A glutamate lies along one strand of the binding site, its charged side chain set beside a patch of valines and leucines. It belongs to the target, a 4'-phosphopantetheinyl transferase domain-containing protein from Enterococcus.

Target sequence: MLHQVINILKEQTGIETTEKDWGFESVTAEREELDPAIIQISKTELPSLVMTHLFVYVDQELGKDYVVYFLTDINSEHEFTRGLLIEGKLQWDLNGGSHD

Starting antibody Fv: VH: DVQLQESGPSLVKPSQTLSLTCSVTGDLLALYNWSWIRKFPGNRLEYMGYVFGTIAKDYNPSLKSRISITRDTSKNQYYLDLNSVTTEDTATYYCANVLSYYWGQGTLVTVSA VL: DIVLTQSPATLSVTPGNSVSLSCRASQSVSNDLHWYQQKSHESPRLLIKYASTLDSGIPSRFRGRGRGTRFRLSINSVETEDFGMYFCQQGYVLRQTFGGGTKLEIK

Here is the predicted structure of the unmutated complex.
């Protein structure tokens, strides 16, 4: 998953990072807890509980954050969607592509 | 290690806005789950709200019309704004990343005329 | 919301005796149930994570167990520094919630 995160950032922004640059949190969420303005996937495509994986890189010089998220099933490795946020704005996702 | 410190006024008048700052120090904002929690007189803890990497954000329904949690990544700070306070909002306020068990020291805020 | 119900609300105990505190969840939280101690004017101190794992530096007289909806915290041979509030907290979903607390006080 982290190798994919590094590649997503590089492909979408040209920024190269290593494993040391990224923080990681993963937690089960109720689908109603997810922000539908950001996670652009139909709630009918999500089970009531989803595993959320959040990878965060902060560019210390610019003070910008880069977030790569994955939504997966809690019982399998099935992935519903993934996306890249820059300063909290969705830049790219698996369903809609680039949003800039 | 990550350290959290709350700052803001210790006394606020009814109907005003309570504004608190959580300053984060240590190794990055790598952990993006930040919560505000308060402890009332009588020792009850109340979860106020959280943000999780902008993909999720939620507020306690009892506070939803009055609360805002925001961040400034360049300053490594999270903010709590609670509008239209009453004496029932007197509490010790904590910022926390509960998933990683980091808590601030807490700041007592008294709401009094 | 996942509601956590702690009982009893207050425990009075003579130092040297043992106690057990209960936390019940309104739905399964698997083992994502954590125990905190809080003394007056202090921040919550993590005691036990994931139902049964002692945090670093916590005395072995503290013991947690449970899974799903029913959890217990035990303190063998209570010491005077153990008096204070005890809270359970679930981390199973993003909207984390706390129990109402159990006050442990000297008898």
């Amino acid at each position: 998953m982290l190798h994919q995160v590094i590649n997503i950032l590089k492909e979408q922004t040209g920024i190269e990072t290593t494993e040391k640059d990224w923080g990681f949190e993963s937690v089960t969420a109720e689908r109603e807890e997810l922000d539908p303005a950001i996670i652009q996937i139909s709630k009918t495509e999500l089970p009531s509980l989803v595993m959320t994986h959040l990878f965060v890189y902060v560019d210390q010089e610019l003070g910008k954050d880069y977030v790569v998220y994955f939504l997966t099933d809690i019982n399998s490795e099935h992935e519903f969607t993934r996306g890249l946020l820059i300063e909290g704005k969705l830049q790219w996702d698996l369903n809609g592509g680039s949003h800039d | 290690d990550v350290q959290l410190q709350e700052s803001g006024p210790s006394l606020v008048k009814p109907s005003q806005t309570l504004s608190l700052t959580c300053s984060v120090t240590g190794d990055l904002l790598a952990l993006y789950n930040w919560s505000w929690i308060r402890k009332f007189p009588g020792n009850r803890l109340e979860y106020m709200g959280y943000v999780f990497g902008t993909i999720a954000k939620d507020y306690n329904p009892s506070l939803k019309s009055r609360i805002s949690i925001t961040r400034d990544t360049s300053k490594n700070q999270y903010y709590l704004d609670l509008n239209s306070v009453t004496t029932e909002d007197t509490a010790t306020y904590y910022c926390a990343n509960v998933l990683s068990y980091y808590w601030g020291q807490g700041t007592l805020v008294t709401v009094s005329a | 919301d996942i509601v956590l119900t702690q009982s009893p609300a207050t425990l009075s105990v003579t130092p040297g005796n043992s106690v057990s505190l209960s936390c019940r969840a309104s739905q399964s939280v698997s083992n994502d149930l954590h125990w905190y101690q809080q003394k007056s004017h202090e921040s919550p101190r993590l005691l036990i994570k994931y139902a049964s794992t002692l945090d670093s530096g916590i005395p072995s007289r503290f013991r947690g167990r449970g899974r799903g909806t029913r959890f217990r915290l035990s303190i063998n041979s209570v010491e005077t520094e153990d008096f204070g509030m005890y809270f359970c907290q679930q981390g199973y979903v993003l909207r984390q919630t706390f129990g109402g607390g159990t006050k442990l006080e000297i008898k």

Nothing here is measured: structures and binding effects alike are computational predictions. Binder residues carry HC (heavy chain) or LC (light chain), unprefixed residues are the target's, and numbering runs sequentially along each chain.

The template, meaning the best design so far, begins as this Fv. In CDR-H2, HC Phe52 rests on Glu25, Val27 and Leu54, while HC Ile55 nestles among Ile39, Thr52, Leu54 and Tyr69. CDR-H1 reaches Val56 and Asp65, CDR-H3 meets Glu25 and Val27, and CDR-L3 runs alongside Thr28 and Ala29.

When HC Tyr32 to Phe, HC Phe52 to Ile and HC Gly53 to Asp enter the template, predicted binding declines. The swaps remove the hydroxyl available to Asp65 and the ring lying over Val27. The candidate cannot be placed reliably on the target, so no new contacts explain the loss.

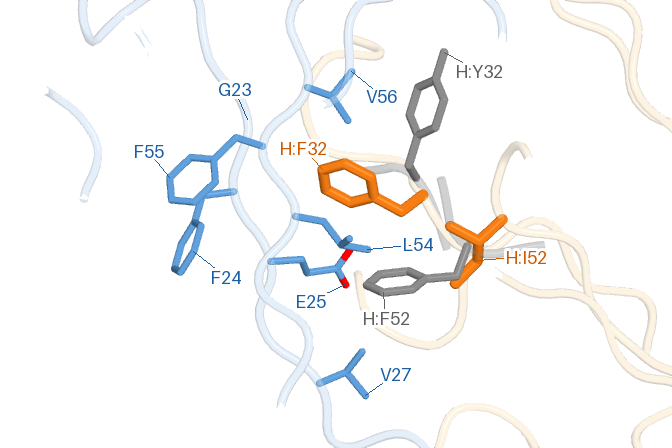
HC Tyr32 to Phe and HC Phe52 to Ile, old side chains gray and new ones orange, with target Glu25, Val27, Leu54 and Val56 in blue. The close-ups each come from a single predicted structure, whose polar contacts are dashed; a bond that most other predictions lack is treated as absent in the text.

The thing to know about HC Tyr32 to Trp, HC Thr54 to Met and HC Ile55 to Leu is that together they leave the modelled interaction about the same. The tryptophan gives up a hydrogen bond to Asp65 but reaches Val58, and the other two keep their predecessors' partners. The template stays.

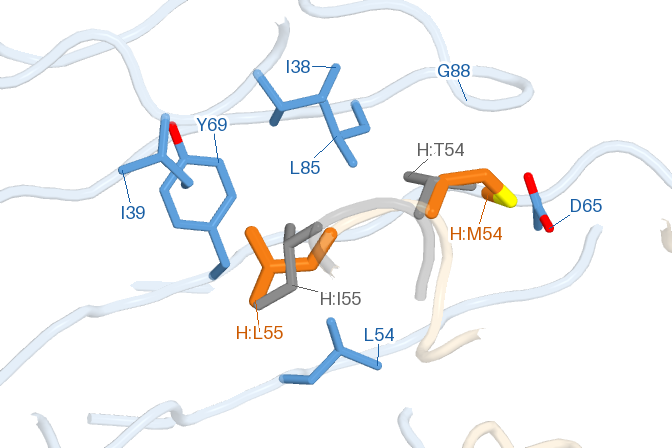
HC Ile55 to Leu and HC Thr54 to Met, with Ile39, Leu54, Tyr69 and Gly88.

Predicted binding strength for the HC Leu99 to Ile candidate seems level with the template. This CDR-H3 residue keeps Val27 and lets go of Glu25, while LC Tyr92 settles against Leu49. The swap is not kept.

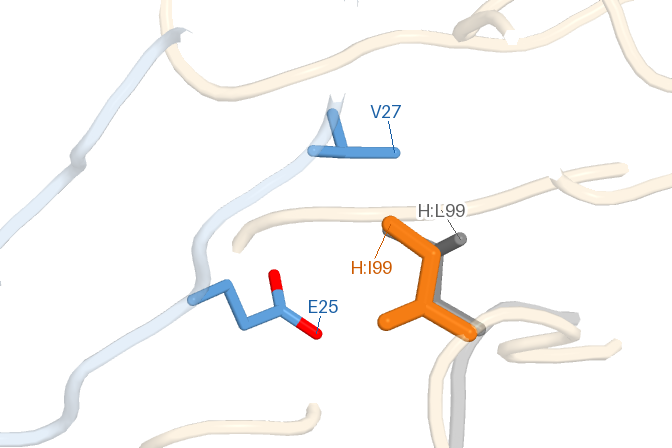
HC Leu99 to Ile beside Glu25 and Val27.

When HC Leu29 to Lys, HC Tyr32 to Leu and LC Tyr92 to Arg are introduced, computed binding improves. HC Leu29 only grazes Val56, whereas the lysine hydrogen-bonds to the Lys20 backbone and lies against Asp21 and Trp22. HC Leu32 keeps Val56 and trades Asp65 for Glu25 and Leu54, and LC position 92 remains peripheral. The wider reach of CDR-H1 is a plausible cause, though no swap is isolated. All three join the template.

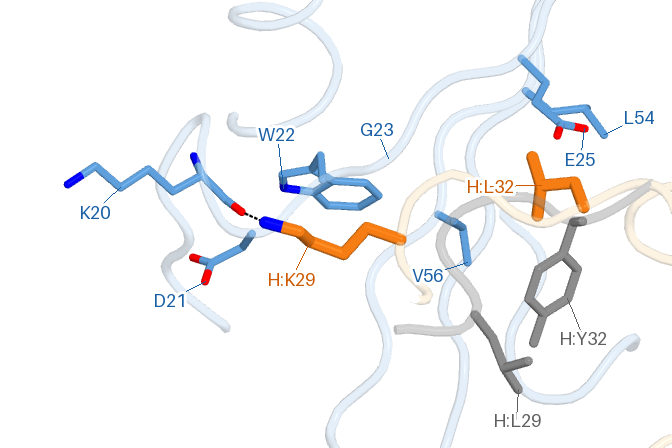
HC Tyr32 to Leu and HC Leu29 to Lys, with Lys20, Asp21, Trp22, Glu25 and Val56.

Taken together, LC Arg92 to Tyr, LC Val93 to Thr and LC Arg95 to Gln weaken the predicted interaction. In the template, LC Val93 leans on Glu30 and LC Arg95 makes a backbone hydrogen bond with Glu33. The candidate's placement is too uncertain to show what becomes of either, and it is dropped.

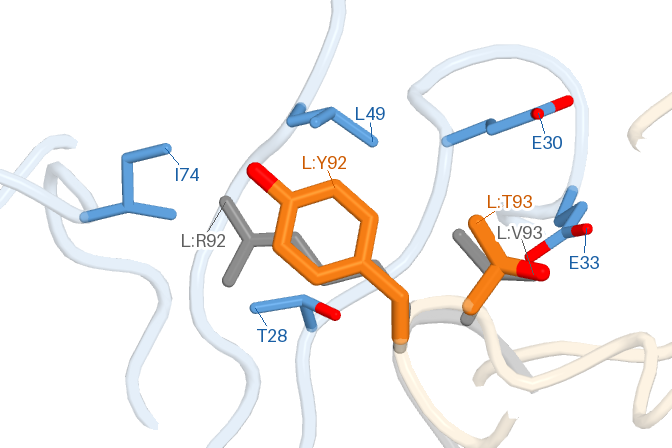
LC Val93 to Thr and LC Arg92 to Tyr near Thr28, Glu30, Leu49 and Ile74.

Expected binding strength for the LC Leu94 to Ser candidate is higher than for the template. The leucine presses against Val27, Ala29 and Glu33; the serine instead hydrogen-bonds to Glu33 through its side chain and pairs backbones with Thr28. A small hydroxyl probably suits the carboxylate better. Neighbouring CDR-L3 contacts loosen, but HC Thr54 gains a bond to the Gly88 backbone. The serine is carried forward.

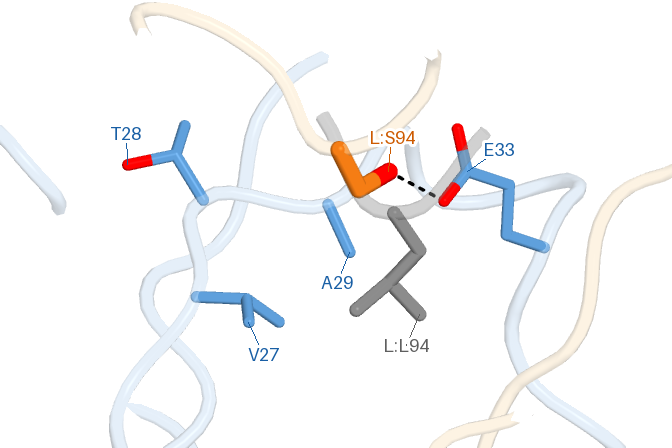
LC Leu94 to Ser, with Val27, Thr28, Ala29 and Glu33.

When HC Asn33 to Leu, HC Tyr50 to Arg, HC Ser100 to Asn and LC Ser94 to Phe go in together, predicted binding declines. HC Tyr50 and LC Ser94 both hydrogen-bond to Glu33, and neither replacement does. New packing on Val27 from the leucine and phenylalanine apparently fails to compensate, though no single swap can be blamed. The template stands.

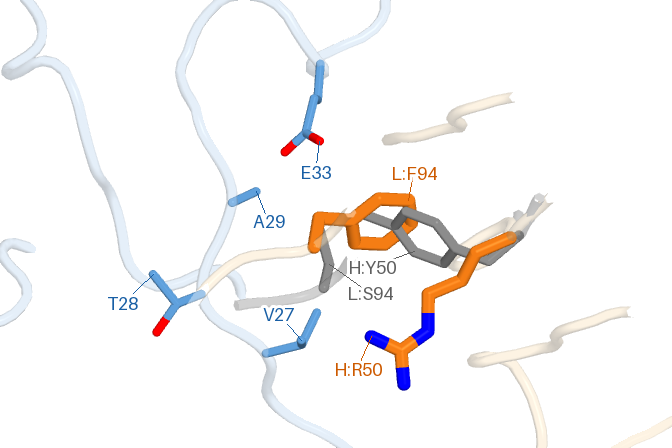
LC Ser94 to Phe and HC Tyr50 to Arg around Val27, Ala29 and Glu33.

The thing to know about LC Ser94 to Arg is that it greatly weakens the modelled interaction. The arginine lies over Val27 and Ala29, loses the bonds to Thr28 and Glu33, and forms no salt bridge. It is probably too long to use the acid that serine reaches, and serine stays.

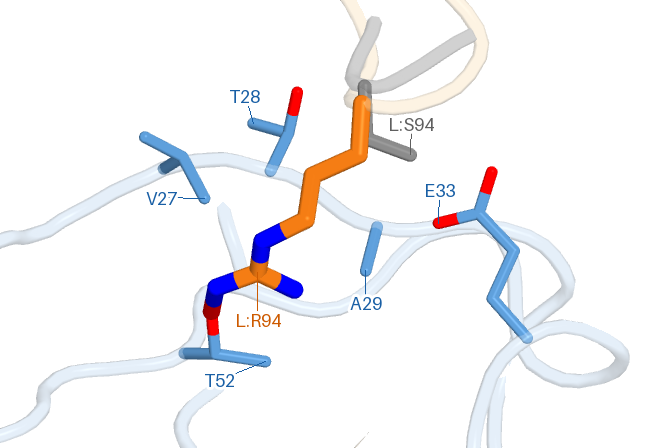
LC Ser94 to Arg, with Val27, Thr28, Ala29 and Glu33.

For the candidate with HC Tyr50 to His, HC Phe52 to Ile and HC Asp58 to Trp, computed binding strength seems level with the template. Histidine preserves the Glu33 hydrogen bond, and tryptophan removes a negative charge beside that glutamate. Isoleucine retains only Val27 from the phenylalanine's broad footprint. Gains and losses may cancel, and nothing is adopted.

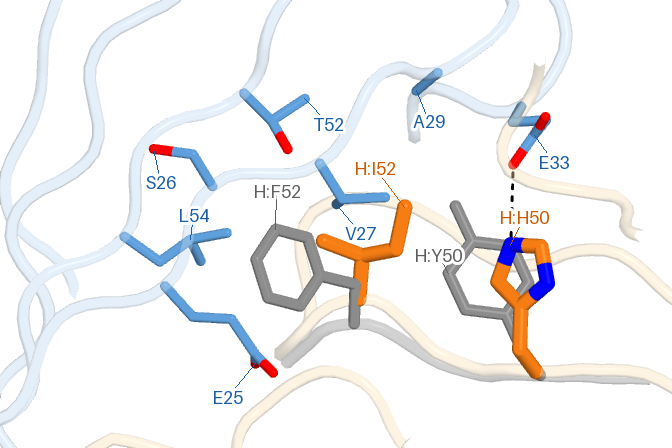
HC Phe52 to Ile and HC Tyr50 to His, with Glu25, Val27, Glu33 and Leu54.

When HC Leu99 to Tyr is introduced, predicted binding improves. Both side chains sit on Val27, so the direct contacts do not explain the gain. The ring may seat the surrounding loops better, since HC Asn33 now meets Val27 and LC Val93 meets Leu49. The tyrosine enters the template.

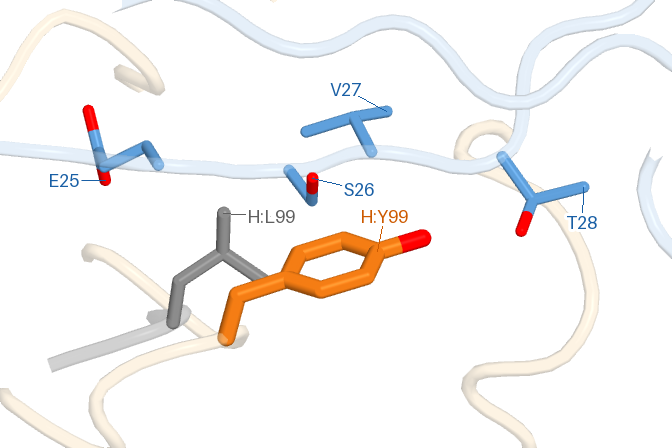
HC Leu99 to Tyr along the strand from Glu25 to Thr28.

As a set, HC Leu31 to Trp, HC Phe52 to Tyr, HC Gly53 to Asp and HC Thr54 to Ser sharply weaken the computed interaction. HC Tyr52 adds a bond to the Glu25 backbone, but HC Asp53 brings its charge close to Asp65. HC Ser54 lacks the threonine's bond to Gly88, and HC Ile55 leaves Ile39. Repulsion is a likely contributor, and the set is discarded.

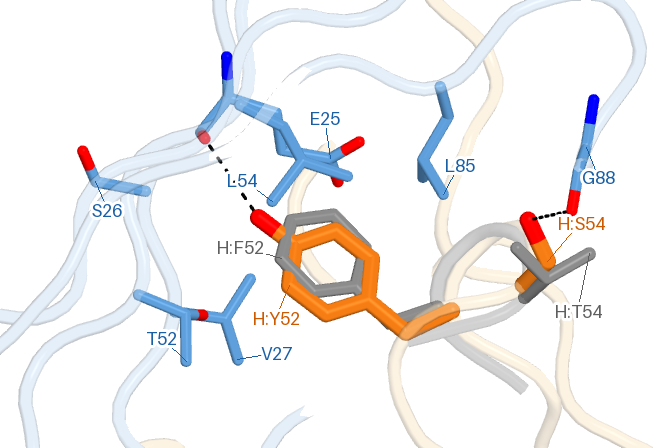
HC Phe52 to Tyr and HC Thr54 to Ser, with Glu25, Val27, Leu54 and Gly88.

Predicted binding strength for the LC Arg95 to Pro candidate is far lower than for the template. The arginine only brushes Glu30 and Glu33, and the candidate yields no trustworthy arrangement, so contacts offer little explanation. Proline restricts the backbone and may distort CDR-L3. Arginine remains.

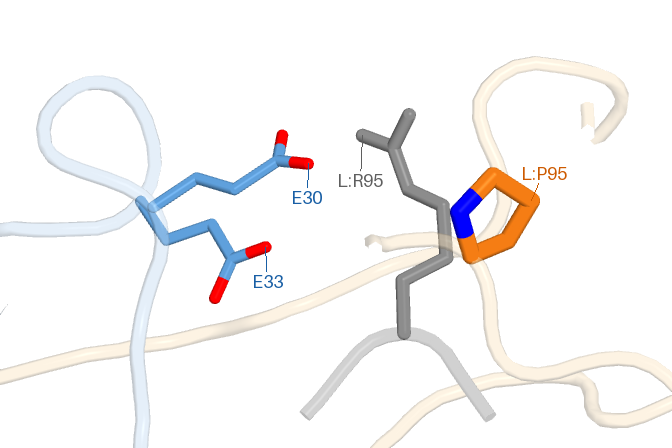
LC Arg95 to Pro, laid onto the template's pose, near Glu30 and Glu33.

When HC Ala30 to Val, HC Leu31 to Phe, HC Asn33 to Thr and HC Phe52 to Ser are introduced, modelled binding falls steeply. The CDR-H1 swaps add contacts with Val58 and Glu25, but HC Ser52 merely skims Leu54, where the ring covers Glu25 through Val27, Thr52 and Leu54. Losing that cover is the likeliest cause, though it is not tested alone. The template is unchanged.

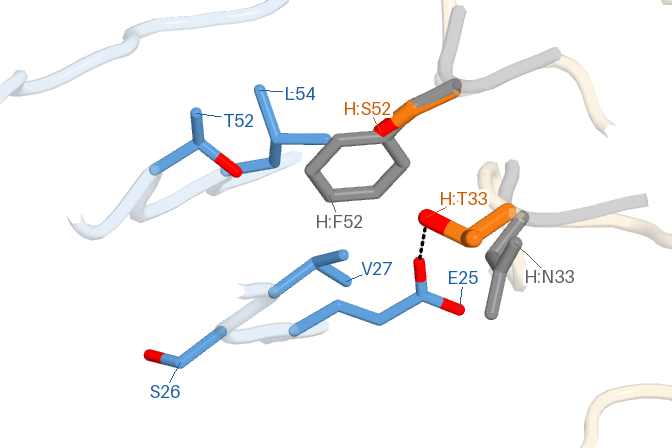
HC Phe52 to Ser and HC Asn33 to Thr, with Glu25, Val27, Thr52 and Leu54.

The thing to know about HC Gly53 to Arg is that it severely weakens the predicted interaction. Glycine hardly reaches Leu54, while arginine lies on Leu54 and Val56 and forms a salt bridge with Asp65. However, HC Thr54 loses its hold on Gly88 and HC Phe52 leaves Ser26. The charge pair seems to come at the cost of the loop's fit, and the swap is not kept.

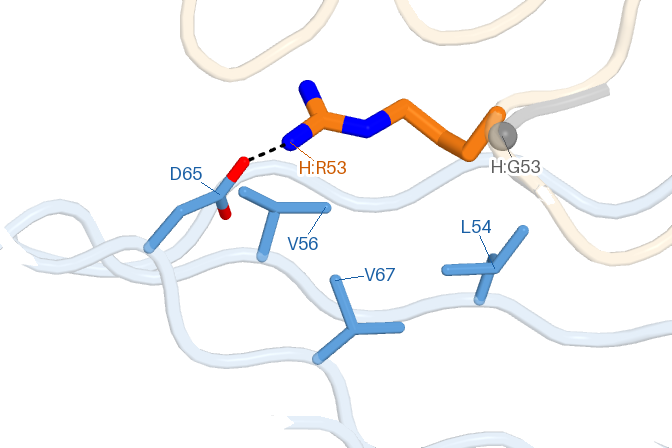
HC Gly53 to Arg, with Leu54, Val56, Asp65 and Val67.

For the candidate with HC Gly53 to Tyr, HC Asp58 to Gly, HC Ser100 to Asn and LC Val93 to Thr, expected binding strength is higher than for the template. The tyrosine fills space against Leu54, Val67 and Leu85 and hydrogen-bonds to Asp65 and the Gly88 backbone. HC Gly58 removes the like charge near Glu33, HC Asn100 gains a bond to Glu25, and LC Thr93 eases off Leu49. All four are carried forward.

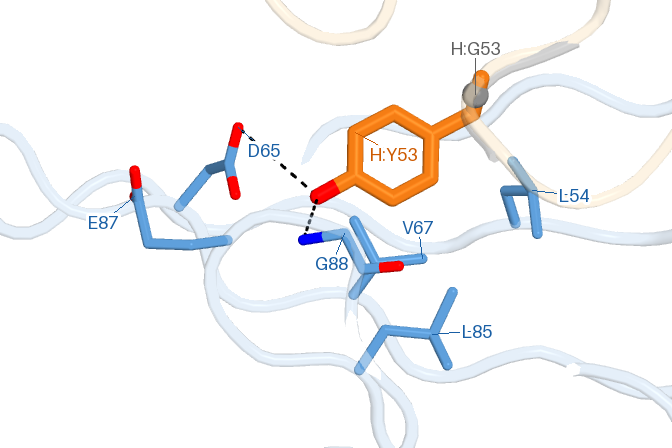
HC Gly53 to Tyr among Leu54, Asp65, Val67, Leu85 and Gly88.

When HC Tyr53 to Gly is introduced alone, predicted binding declines. The ring's packing and hydrogen bonds vanish, glycine makes no lasting contact, and HC Ile55 slips from Ile39. This isolates the tyrosine as a contributor, and it stays.

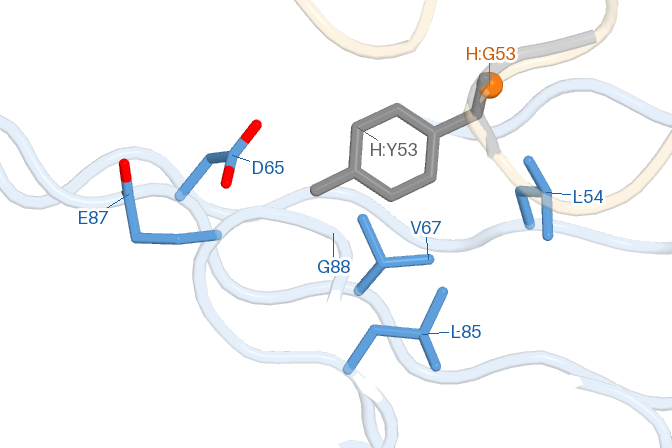
HC Tyr53 to Gly, with Leu54, Asp65, Val67, Leu85 and Gly88.

The best design overall is this template, with HC Lys29, HC Leu32, HC Tyr53, HC Gly58, HC Tyr99, HC Asn100, LC Arg92, LC Thr93 and LC Ser94. It is predicted to bind far better than the starting Fv, and its interface is modelled with confidence.

Final sequence: VH: DVQLQESGPSLVKPSQTLSLTCSVTGDLKALLNWSWIRKFPGNRLEYMGYVFYTIAKGYNPSLKSRISITRDTSKNQYYLDLNSVTTEDTATYYCANVYNYYWGQGTLVTVSA VL: DIVLTQSPATLSVTPGNSVSLSCRASQSVSNDLHWYQQKSHESPRLLIKYASTLDSGIPSRFRGRGRGTRFRLSINSVETEDFGMYFCQQGRTSRQTFGGGTKLEIK

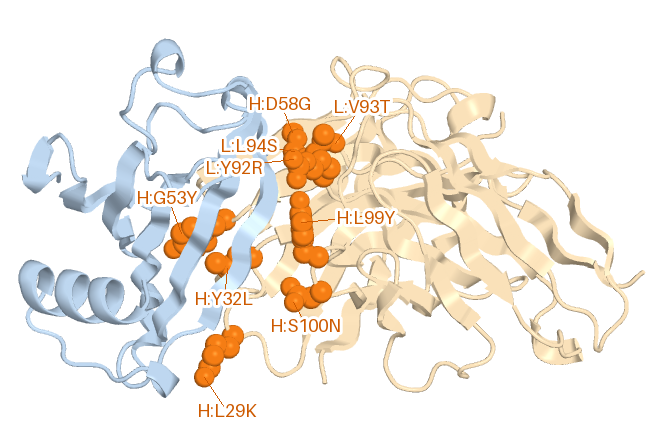
The whole final complex, target pale blue and binder pale orange, with side chains that differ from the start as orange spheres.

The predictions favor a binder that covers the target's hydrophobic patch and hydrogen-bonds to the acids around it. CDR-H2 carries the core: a sizeable hydrophobe such as phenylalanine at HC 52 over Val27 and Leu54, tyrosine at HC 53 between Asp65 and Gly88, and isoleucine or leucine at HC 55 against Ile39 and Tyr69. Tyrosine is also preferred at HC 99, on Val27.

Around that core, Glu33 suits serine at LC 94 and a hydrogen-bonding ring at HC 50, while LC Arg95 ends up in salt bridges with Glu30 and Glu33. HC Lys29 by the Lys20 backbone and HC Asn100 by Glu25 look useful, though both arrive only in groups.

The predictions argue against arginine at HC 53 or LC 94, despite the nearby acids, and against proline at LC 95. Less certainly, because the evidence comes from combined swaps, they also disfavor aspartate at HC 53, a tiny side chain at HC 52, and trading the hydrogen bonds to Glu33 for bulk.